# A nanobody against a LuxR-type helix-turn-helix protein

A loop tyrosine, lying between a lysine and an aspartate and near an acidic helix, marked the binding site on an HTH luxR-type domain-containing protein from Synergistes jonesii. A nanobody was modified against this site, with each candidate built from and compared with the best design so far, the incumbent. All structures and binding effects are model predictions, and experiments might show otherwise.

Target sequence: MEPIAAHRIMGDSASSGEDGRMYAHIELGPRQIQILALYAGGLTRPEIQKKLRISDKQMDIAEDKISDCFKEYDMRDCARKWKEETMKK

Starting nanobody: QVQLQESGGGLVEAGGSLRLSCLGSGLISSFNRVGWFRQAPGKEREFVASIRISSGSANYADSVKGRFTISRDNAKNTVYLQMSSLKPEDTAVYYCAGVDNNGRHVWGQGTQVTVSS

Co-folded model of the target and the binder:
Amino acid sequence: MEPIAAHRIMGDSASSGEDGRMYAHIELGPRQIQILALYAGGLTRPEIQKKLRISDKQMDIAEDKISDCFKEYDMRDCARKWKEETMKK
Amino acid sequence: QVQLQESGGGLVEAGGSLRLSCLGSGLISSFNRVGWFRQAPGKEREFVASIRISSGSANYADSVKGRFTISRDNAKNTVYLQMSSLKPEDTAVYYCAGVDNNGRHVWGQGTQVTVSS
């Protein structure tokens, strides 16, 4: 499965934040993007960890960064926002 | 099904402090995260903070960083939001919510926080 190449969401060049609330400054790496794509595909946390062979600690670190980036506590909402941002491109 | 109940809201002067509590009717360790959200009149509900129940690791909205602290006490089955340096724009109904590893979530009823100038 090809990793999702675009990690730029509205945003790393989008100083266009004058409207305020529709973007985030996002510093997501390949791991966070893989996790987001799998959540968008309907996988649960245990299934993602098994597929990517990552520890609870690694998953916690990644999810905490994703949560901070999208200002959501539910990873499925983060994945939805990420997919919406990616599709705007 | 675990239910969540907020408490500790009230009226406070700008610059003041307040601590909100979110008590679970069952084990909060059943959640991956518990979060605080707020909704001011005429505005959309917005994220305030969340905490990973297993580790205590926290995330915050930019508007509250440095002023609010989320914490949990698993023995008391409670998540807290310590609010300091309160501003009138922090006035809102505050909600706690929990989400598990399967995406199931529960919302509390809300508690009013009013910050007077």
């Amino acid at each position: 499965m090809e990793p999702i190449a675009a990690h730029r969401i509205m945003g790393d060049s989008a100083s266009s934040g004058e409207d305020g609330r529709m973007y985030a400054h996002i510093e997501l790496g390949p791991r966070q993007i893989q996790i987001l794509a799998l959540y968008a595909g309907g996988l649960t946390r245990p299934e993602i960890q098994k597929k990517l062979r990552i520890s609870d600690k690694q998953m916690d670190i990644a999810e905490d960064k994703i949560s901070d980036c999208f200002k959501e506590y539910d990873m499925r909402d983060c994945a939805r926002k990420w997919k919406e941002e990616t599709m705007k491109k | 099904q675990v239910q969540l109940q907020e408490s500790g809201g009230g009226l406070v002067e700008a610059g003041g402090s307040l601590r909100l509590s979110c008590l679970g009717s069952g084990l909060i360790s059943s959640f991956n995260r518990v979060g605080w959200f707020r909704q001011a009149p005429g505005k959309e509900r917005e994220f305030v903070a969340s905490i990973r129940i297993s580790s205590g690791s926290a995330n915050y909205a930019d508007s509250v960083k440095g002023r609010f602290t989320i914490s949990r006490d698993n023995a008391k089955n409670t998540v807290y939001l310590q609010m300091s340096s309160l501003k009138p724009e922090d006035t809102a109904v505050y909600y706690c919510a929990g989400v598990d590893n399967n995406g199931r979530h529960v919302w509390g009823q809300g508690t009013q926080v009013t910050v007077s100038s």

Numbering runs sequentially along each chain rather than by an antibody scheme. At the start, the binder's Arg33, Phe37, Ala97 and Val99 surrounded the target's Tyr73, while its Arg33 and Arg52 faced the acidic helix.

## CDR3 and the target's arginines

The binder's Asn101, which rested against the target's Arg45, was changed to Lys. The variant was predicted to be a weaker binder than the starting design. It had no reliable pose; placing a positive charge near an arginine may have been unfavorable.

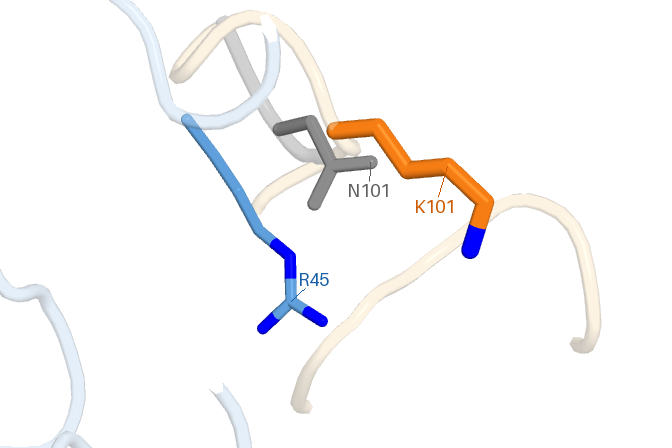
Asn101 to Lys beside the target's Arg45, with the old side chain gray, the new one orange and target residues blue. Here and below, any dashes link polar atoms that lie close in one sampled model; a bond that most other predictions lack is treated as absent in the text.

The binder's Gly103, which only grazed the target's Arg76, was changed to Ser. The target was predicted to find this candidate a tighter partner, and it became the incumbent. Ser103 packed against Arg76 and hydrogen-bonded to it, while the binder's Ser50 and His105 gained contacts with the target's Tyr73 and Asp74, respectively. A small side chain may have steadied the loop better than flexible glycine.

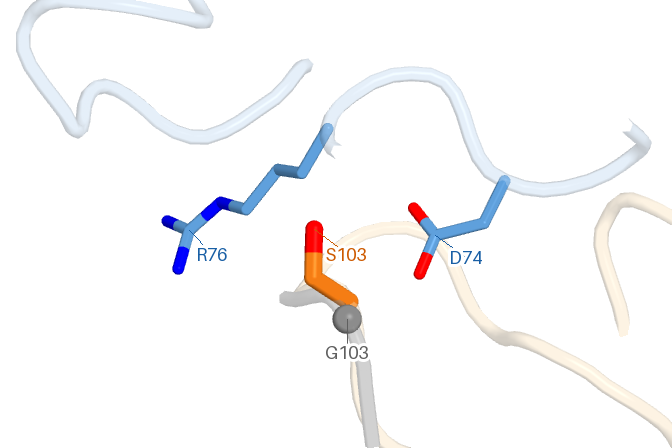
Gly103 to Ser, with the target's Asp74 and Arg76.

## The acidic helix and neighboring loops

The next candidate combined Arg33 to Leu with Ser57 to Glu. Arg33 had formed salt bridges with the target's Glu63 and Asp64 and lain against its Tyr73; Ser57 had hydrogen-bonded to Asp64. The binder was expected to bind far worse. No dependable pose emerged, plausibly because both replacements made it more negative opposite an acidic surface.

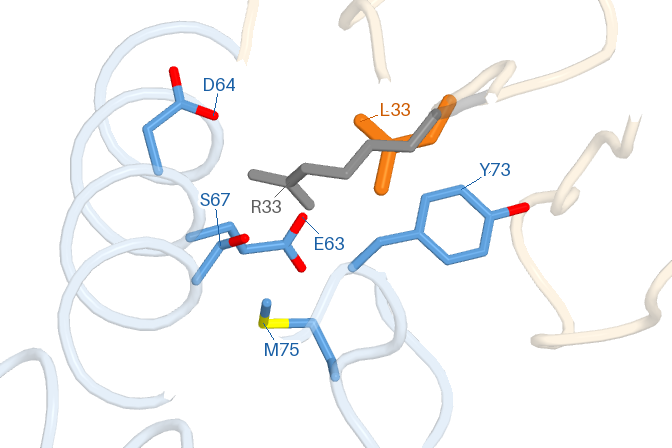
Arg33 to Leu, with the target's Glu63, Asp64 and Tyr73.

The binder's Arg52, which formed salt bridges with the target's Asp60, Glu63 and Asp64 despite lying near its Arg45, was changed to Tyr. This greatly weakened the predicted association and left the pose uncertain. A neutral ring presumably could not replace a positive charge shared among three carboxylates.

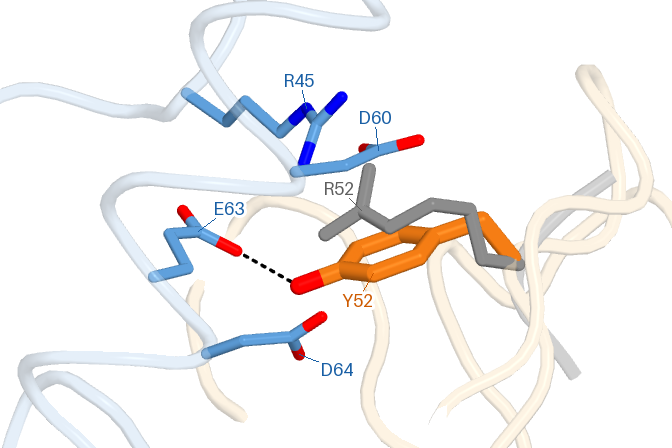
Arg52 to Tyr, with the target's Arg45, Asp60, Glu63 and Asp64.

Arg52 to Glu altered the same position and was paired with Asn102 to Ala, where the binder had just brushed the target's Thr44 and Pro46. The candidate was dropped, with far poorer predicted binding. It could not be placed reliably. Repulsion from the acidic helix was a likely cause, although the replacements were not separated.

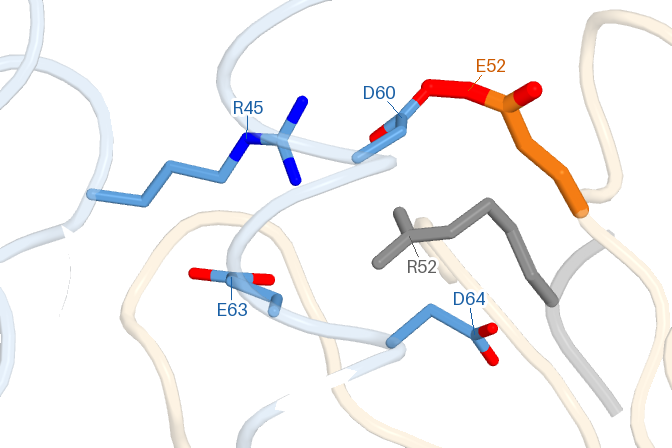
Arg52 to Glu, with the target's Arg45, Asp60, Glu63 and Asp64.

Ala97 to Leu and Ser103 to Ala were made together. Ala97 had sat against the target's Tyr73, and Ser103 had hydrogen-bonded to its Arg76. The modelled interface bound far worse and had no settled geometry. Leucine may have crowded the tyrosine, and alanine lacked the hydroxyl; either could have contributed.

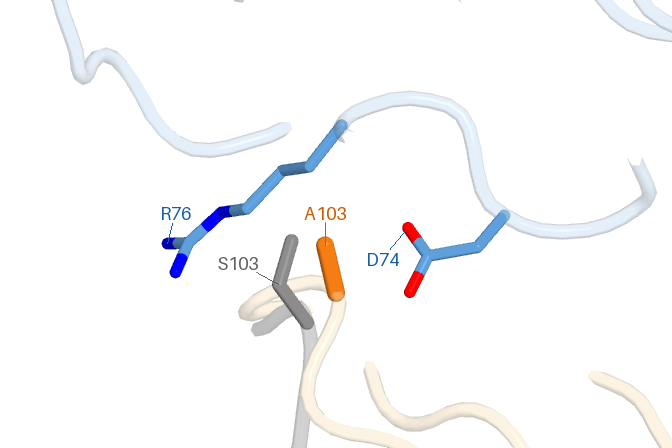
Ser103 to Ala, with the target's Asp74 and Arg76.

## CDR3 along the target's loops

Asn101 to Lys was tested again, now alongside Ser103, where Asn101 packed against the target's Arg45 and shared a backbone hydrogen bond with it. The variant was a weaker predicted binder than the incumbent. Lysine kept both contacts and reached the target's Pro46, but the binder's Asn32 lost its hydrogen bond to the target's Glu63, and its Ser50 left Tyr73. Both lysine results were consistent with a cost for positive charge here.

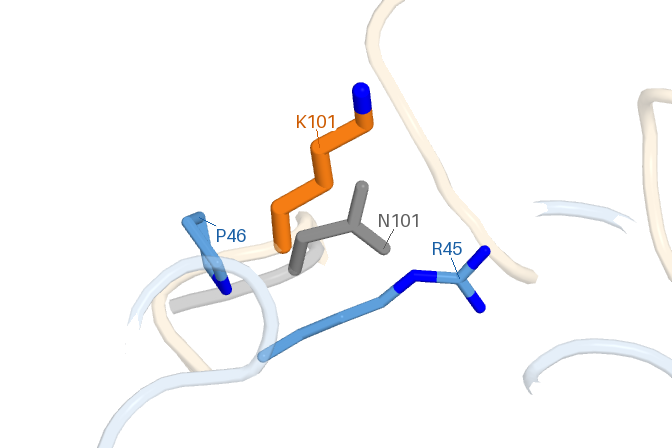
Asn101 to Lys near the target's Arg45 and Pro46, with the old binder laid onto the new pose.

Val99 to Ile was combined with Asn102 to Tyr. Val99 had touched the target's Tyr73, while Asn102 had scarcely reached its Thr44 and Pro46. The target was predicted to find this a tighter partner, and both replacements were carried forward. Ile99 contacted Tyr73 and Asp74, and Tyr102 lay against Thr44 and Pro46. Larger side chains probably filled the interface better, though neither could be credited alone. The binder's Ser103 now bonded to the target's Arg76 through its backbone instead of its side chain.

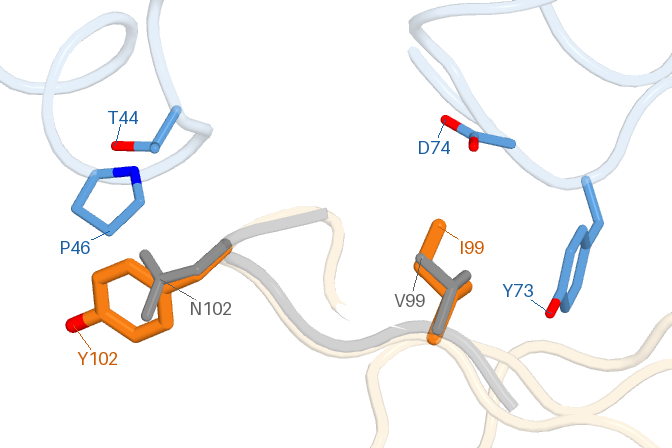
Val99 to Ile and Asn102 to Tyr, with the target's Thr44, Pro46, Tyr73 and Asp74.

Arg33 to His came with Ser103 to Asp. Arg33 had paired with the target's Asp64 and leaned on its Tyr73, while Ser103 had contacted its Arg76. The candidate was expected to bind far worse, and no trustworthy pose was found. Histidine, shorter and mostly uncharged, probably could not sustain the salt bridge, but the aspartate's share was unresolved.

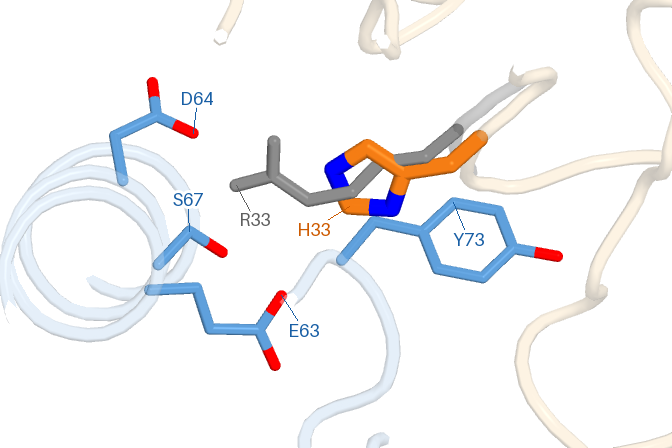
Arg33 to His, with the target's Glu63, Asp64, Ser67 and Tyr73.

Ser55 to Gly was paired with His105 to Gln. Ser55 had made no persistent contact, whereas His105 had packed against and hydrogen-bonded to the target's Tyr73 and Asp74. The pair strengthened the predicted association and entered the incumbent. Gln105 kept both hydrogen bonds but packed only against Tyr73, and Gly55 stayed clear of the target. The binder's Arg52 lost both its salt bridge to the target's Glu63 and its unfavorable proximity to Arg45. These contacts did not clearly explain the gain.

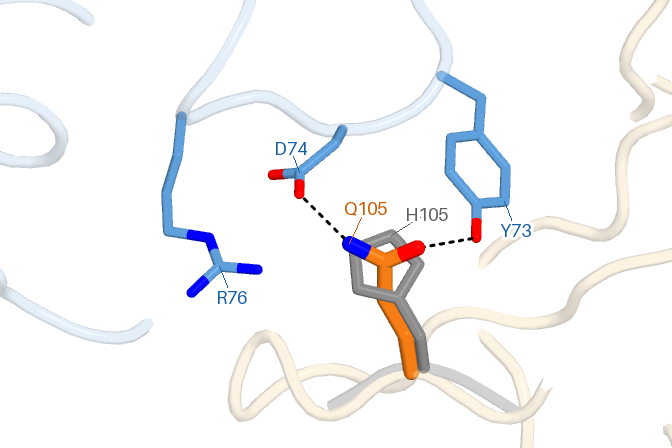
His105 to Gln, with the target's Tyr73, Asp74 and Arg76.

## The acidic helix and the Tyr73 loop

Arg52 to Tyr was revisited with Asn101 to Gln. Arg52 had bridged the target's Asp60 and Asp64, and Asn101 had held its Arg45 backbone. The candidate was dropped for far weaker predicted binding. The pose shifted: Tyr52 hydrogen-bonded to Asp64, Gln101 only skimmed the target's Thr44 and Pro46, and the binder's Arg33 lost its salt bridge to Asp64. New CDR1 contacts apparently could not compensate for the lost charge pairs.

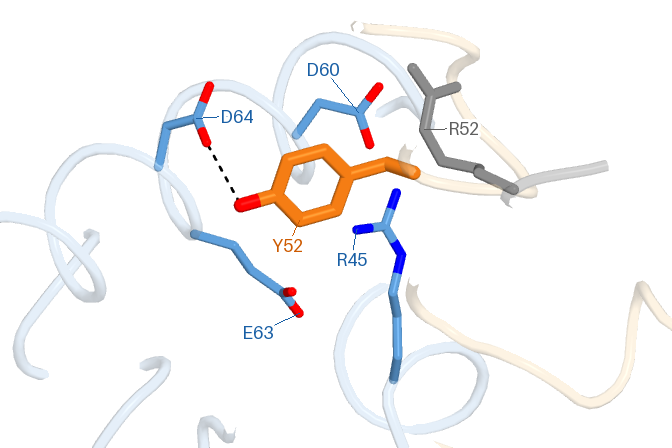
Arg52 to Tyr, with the target's Arg45, Asp60, Glu63 and Asp64.

Val34 to Leu accompanied the reversion of Gln105 to His. Val34 had hardly touched the target's Tyr73, and Gln105 had hydrogen-bonded to its Tyr73 and Asp74. The modelled interface bound worse. Leu34 remained marginal, while His105 kept both bonds and added one to the target's Arg76, so the contacts did not explain the loss. Glutamine was favored over histidine in both comparisons, but never in isolation.

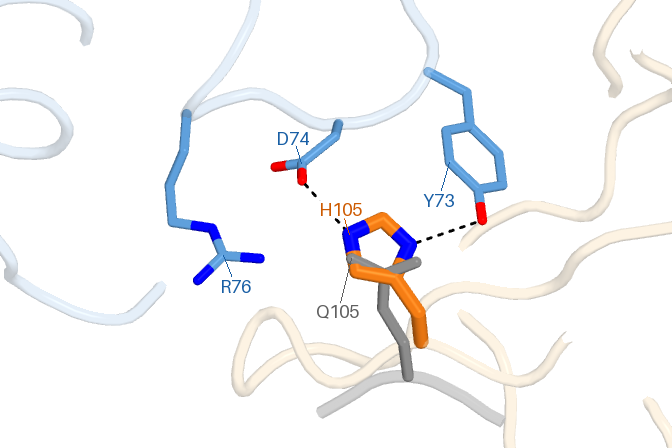
Gln105 to His, with the target's Tyr73, Asp74 and Arg76.

Arg52 to Trp and Asn101 to Ser again altered the residues holding the target's two helical aspartates and its Arg45. The variant was predicted to be a far weaker binder and had no reliable pose. Loss of the arginine's charge was the likeliest reason, as it was common to every replacement at position 52.

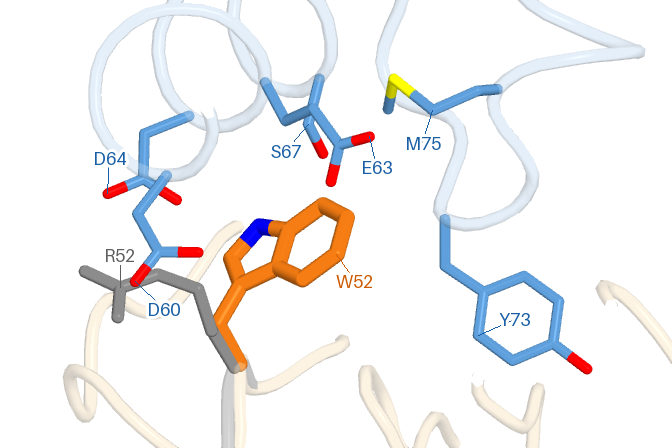
Arg52 to Trp near the target's Asp60, Glu63 and Asp64, with the variant laid onto the earlier design's pose.

## Around the rim of the site

Val34 to Ile, at the fringe of the target's Tyr73, was combined with Tyr102 to Val, where the ring had covered its Thr44 and Pro46. The target was predicted to find this an essentially unchanged partner, so the incumbent stayed. Ile34 remained peripheral, and Val102 kept only the Thr44 contact. An aromatic ring therefore seemed dispensable, at least alongside Ile34.

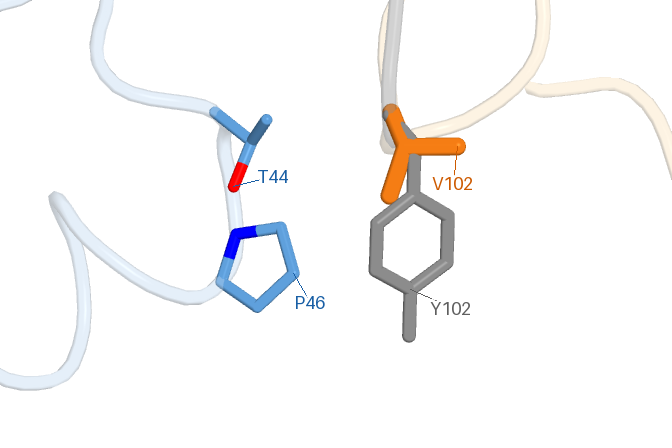
Tyr102 to Val, with the target's Thr44 and Pro46.

Asn32 to Lys was made with Asn59 to Asp. Asn32 had hydrogen-bonded to the target's Glu63, and Asn59 to its Lys71 and the backbone of its Ser67. The candidate was expected to bind far worse, and its placement was uncertain. Although each new charge looked complementary, lysine may have been too long, or aspartate unable to donate the bond to the backbone.

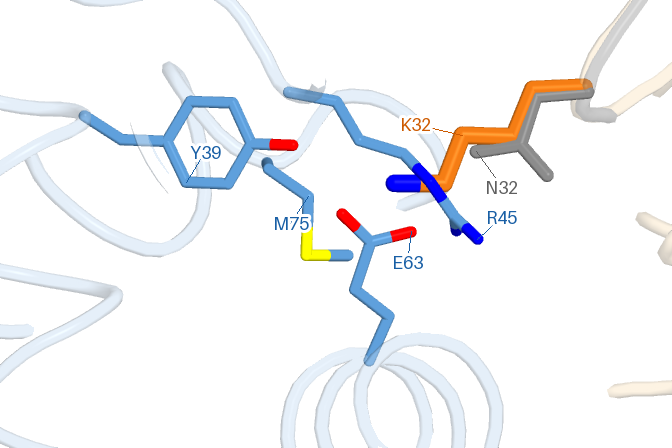
Asn32 to Lys near the target's Arg45 and Glu63, with the variant laid onto the earlier design's pose.

The binder's Ser57, by now only faintly touching the target's Asp64, was changed to Arg. This left the predicted association about the same and was not retained. Arg57 packed against Asp64 without a salt bridge, perhaps because the binder's Arg33 and Arg52 already engaged that carboxylate.

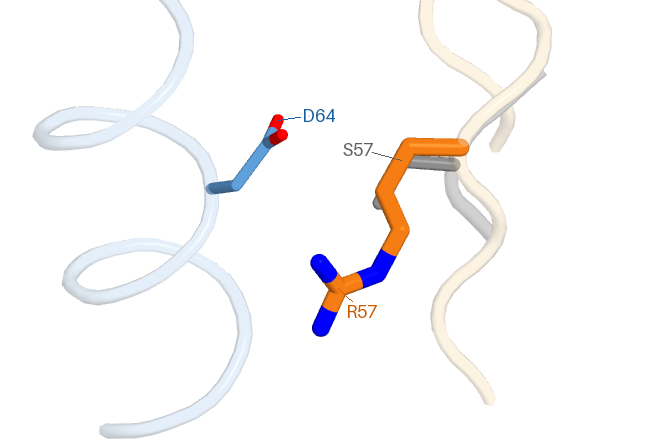
Ser57 to Arg, with the target's Asp64.

Ser103 to Asp was then tested alone, where the serine packed against the target's Arg76 and bonded to it through the backbone. It brought no appreciable predicted gain or loss and was not kept. Asp103 added a salt bridge to Arg76, perhaps offset by the target's nearby Asp74 and by the binder's Tyr102 leaving Thr44. This neutral result pointed to Arg33 to His as the main liability in their earlier pairing.

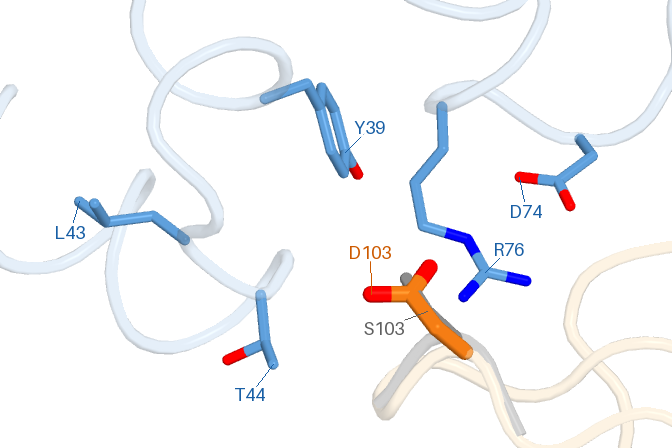
Ser103 to Asp, with the target's Thr44, Asp74 and Arg76.

Ala97 to Pro was combined with Tyr102 to Ile. Ala97 had contacted the target's Tyr73, and Tyr102 its Thr44 and Pro46. The modelled interface bound far worse. Pro97 still met Tyr73, but Ile102 only grazed the target's Arg76, and the binder's Asn101 and Ser103 lost their backbone hydrogen bonds. New salt bridges from its Arg104 to the target's Asp74 and Asp77 did not compensate. Proline may have redirected CDR3, since valine had been tolerated at 102.

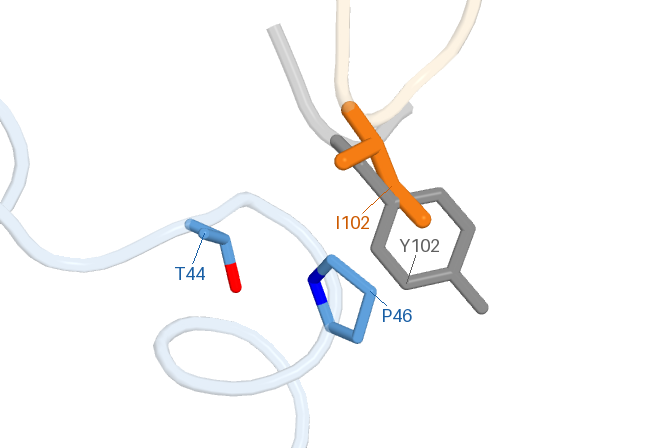
Tyr102 to Ile, with the target's Thr44 and Pro46.

Gly35 to Glu was paired with Tyr102 to Leu. Gly35 had lain just within reach of the target's Tyr73, and Tyr102 against its Thr44 and Pro46. The variant was predicted to be a far weaker binder, with no dependable pose. Glutamate may have put bulk and charge into the tyrosine's space, although a cost from leucine could not be excluded.

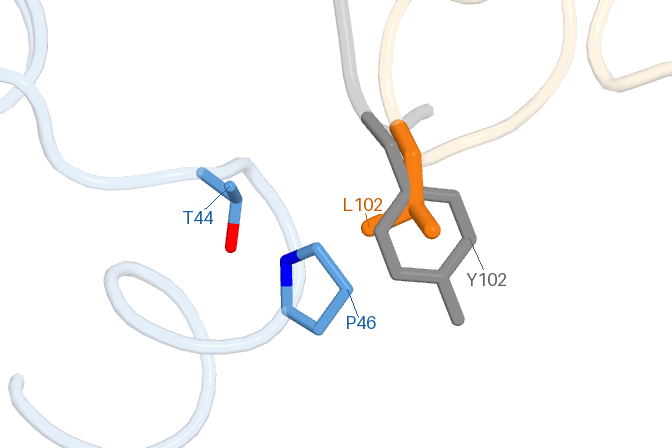
Tyr102 to Leu, with the target's Thr44 and Pro46.

## What the predictions favor

The best design carried Ser55 to Gly, Val99 to Ile, Asn102 to Tyr, Gly103 to Ser and His105 to Gln. It was predicted to bind far better than the starting nanobody, with a confidently modelled interface.

Final sequence: QVQLQESGGGLVEAGGSLRLSCLGSGLISSFNRVGWFRQAPGKEREFVASIRISGGSANYADSVKGRFTISRDNAKNTVYLQMSSLKPEDTAVYYCAGIDNYSRQVWGQGTQVTVSS

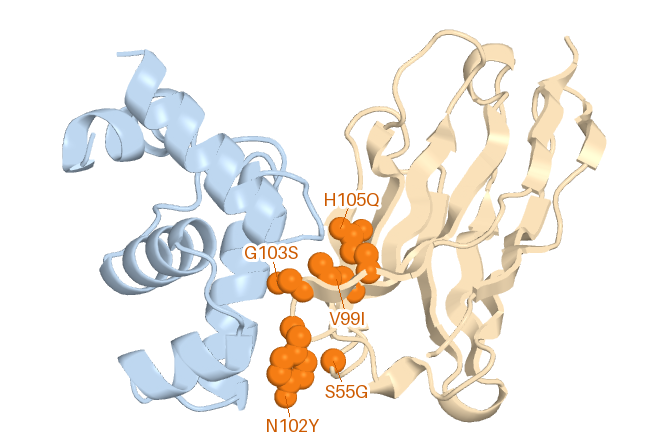
The whole final complex, with the target pale blue, the binder pale orange and side chains that differ from the start as orange spheres.

The predictions favored arginines at binder positions 33 and 52, opposite the target's Asp60, Glu63 and Asp64. The best design surrounded the target's Tyr73 with Phe37, Ile99 and the small Gly35 and Ala97, while Gln105 supplied hydrogen bonds and Phe47 packed against the target's Lys71. Neutral asparagines were retained at 32, 59 and 101. Position 102 accepted tyrosine, or valine alongside Ile34, against the target's Thr44, and position 103 accepted serine or aspartate against its Arg76.

The clearest changes to avoid were removing the charge at 52 and placing lysine at 101. Paired replacements also argued against losing Arg33, enlarging 35 or 97, and charging 32 and 59 together. Added charge at 57 or 103 brought no predicted benefit.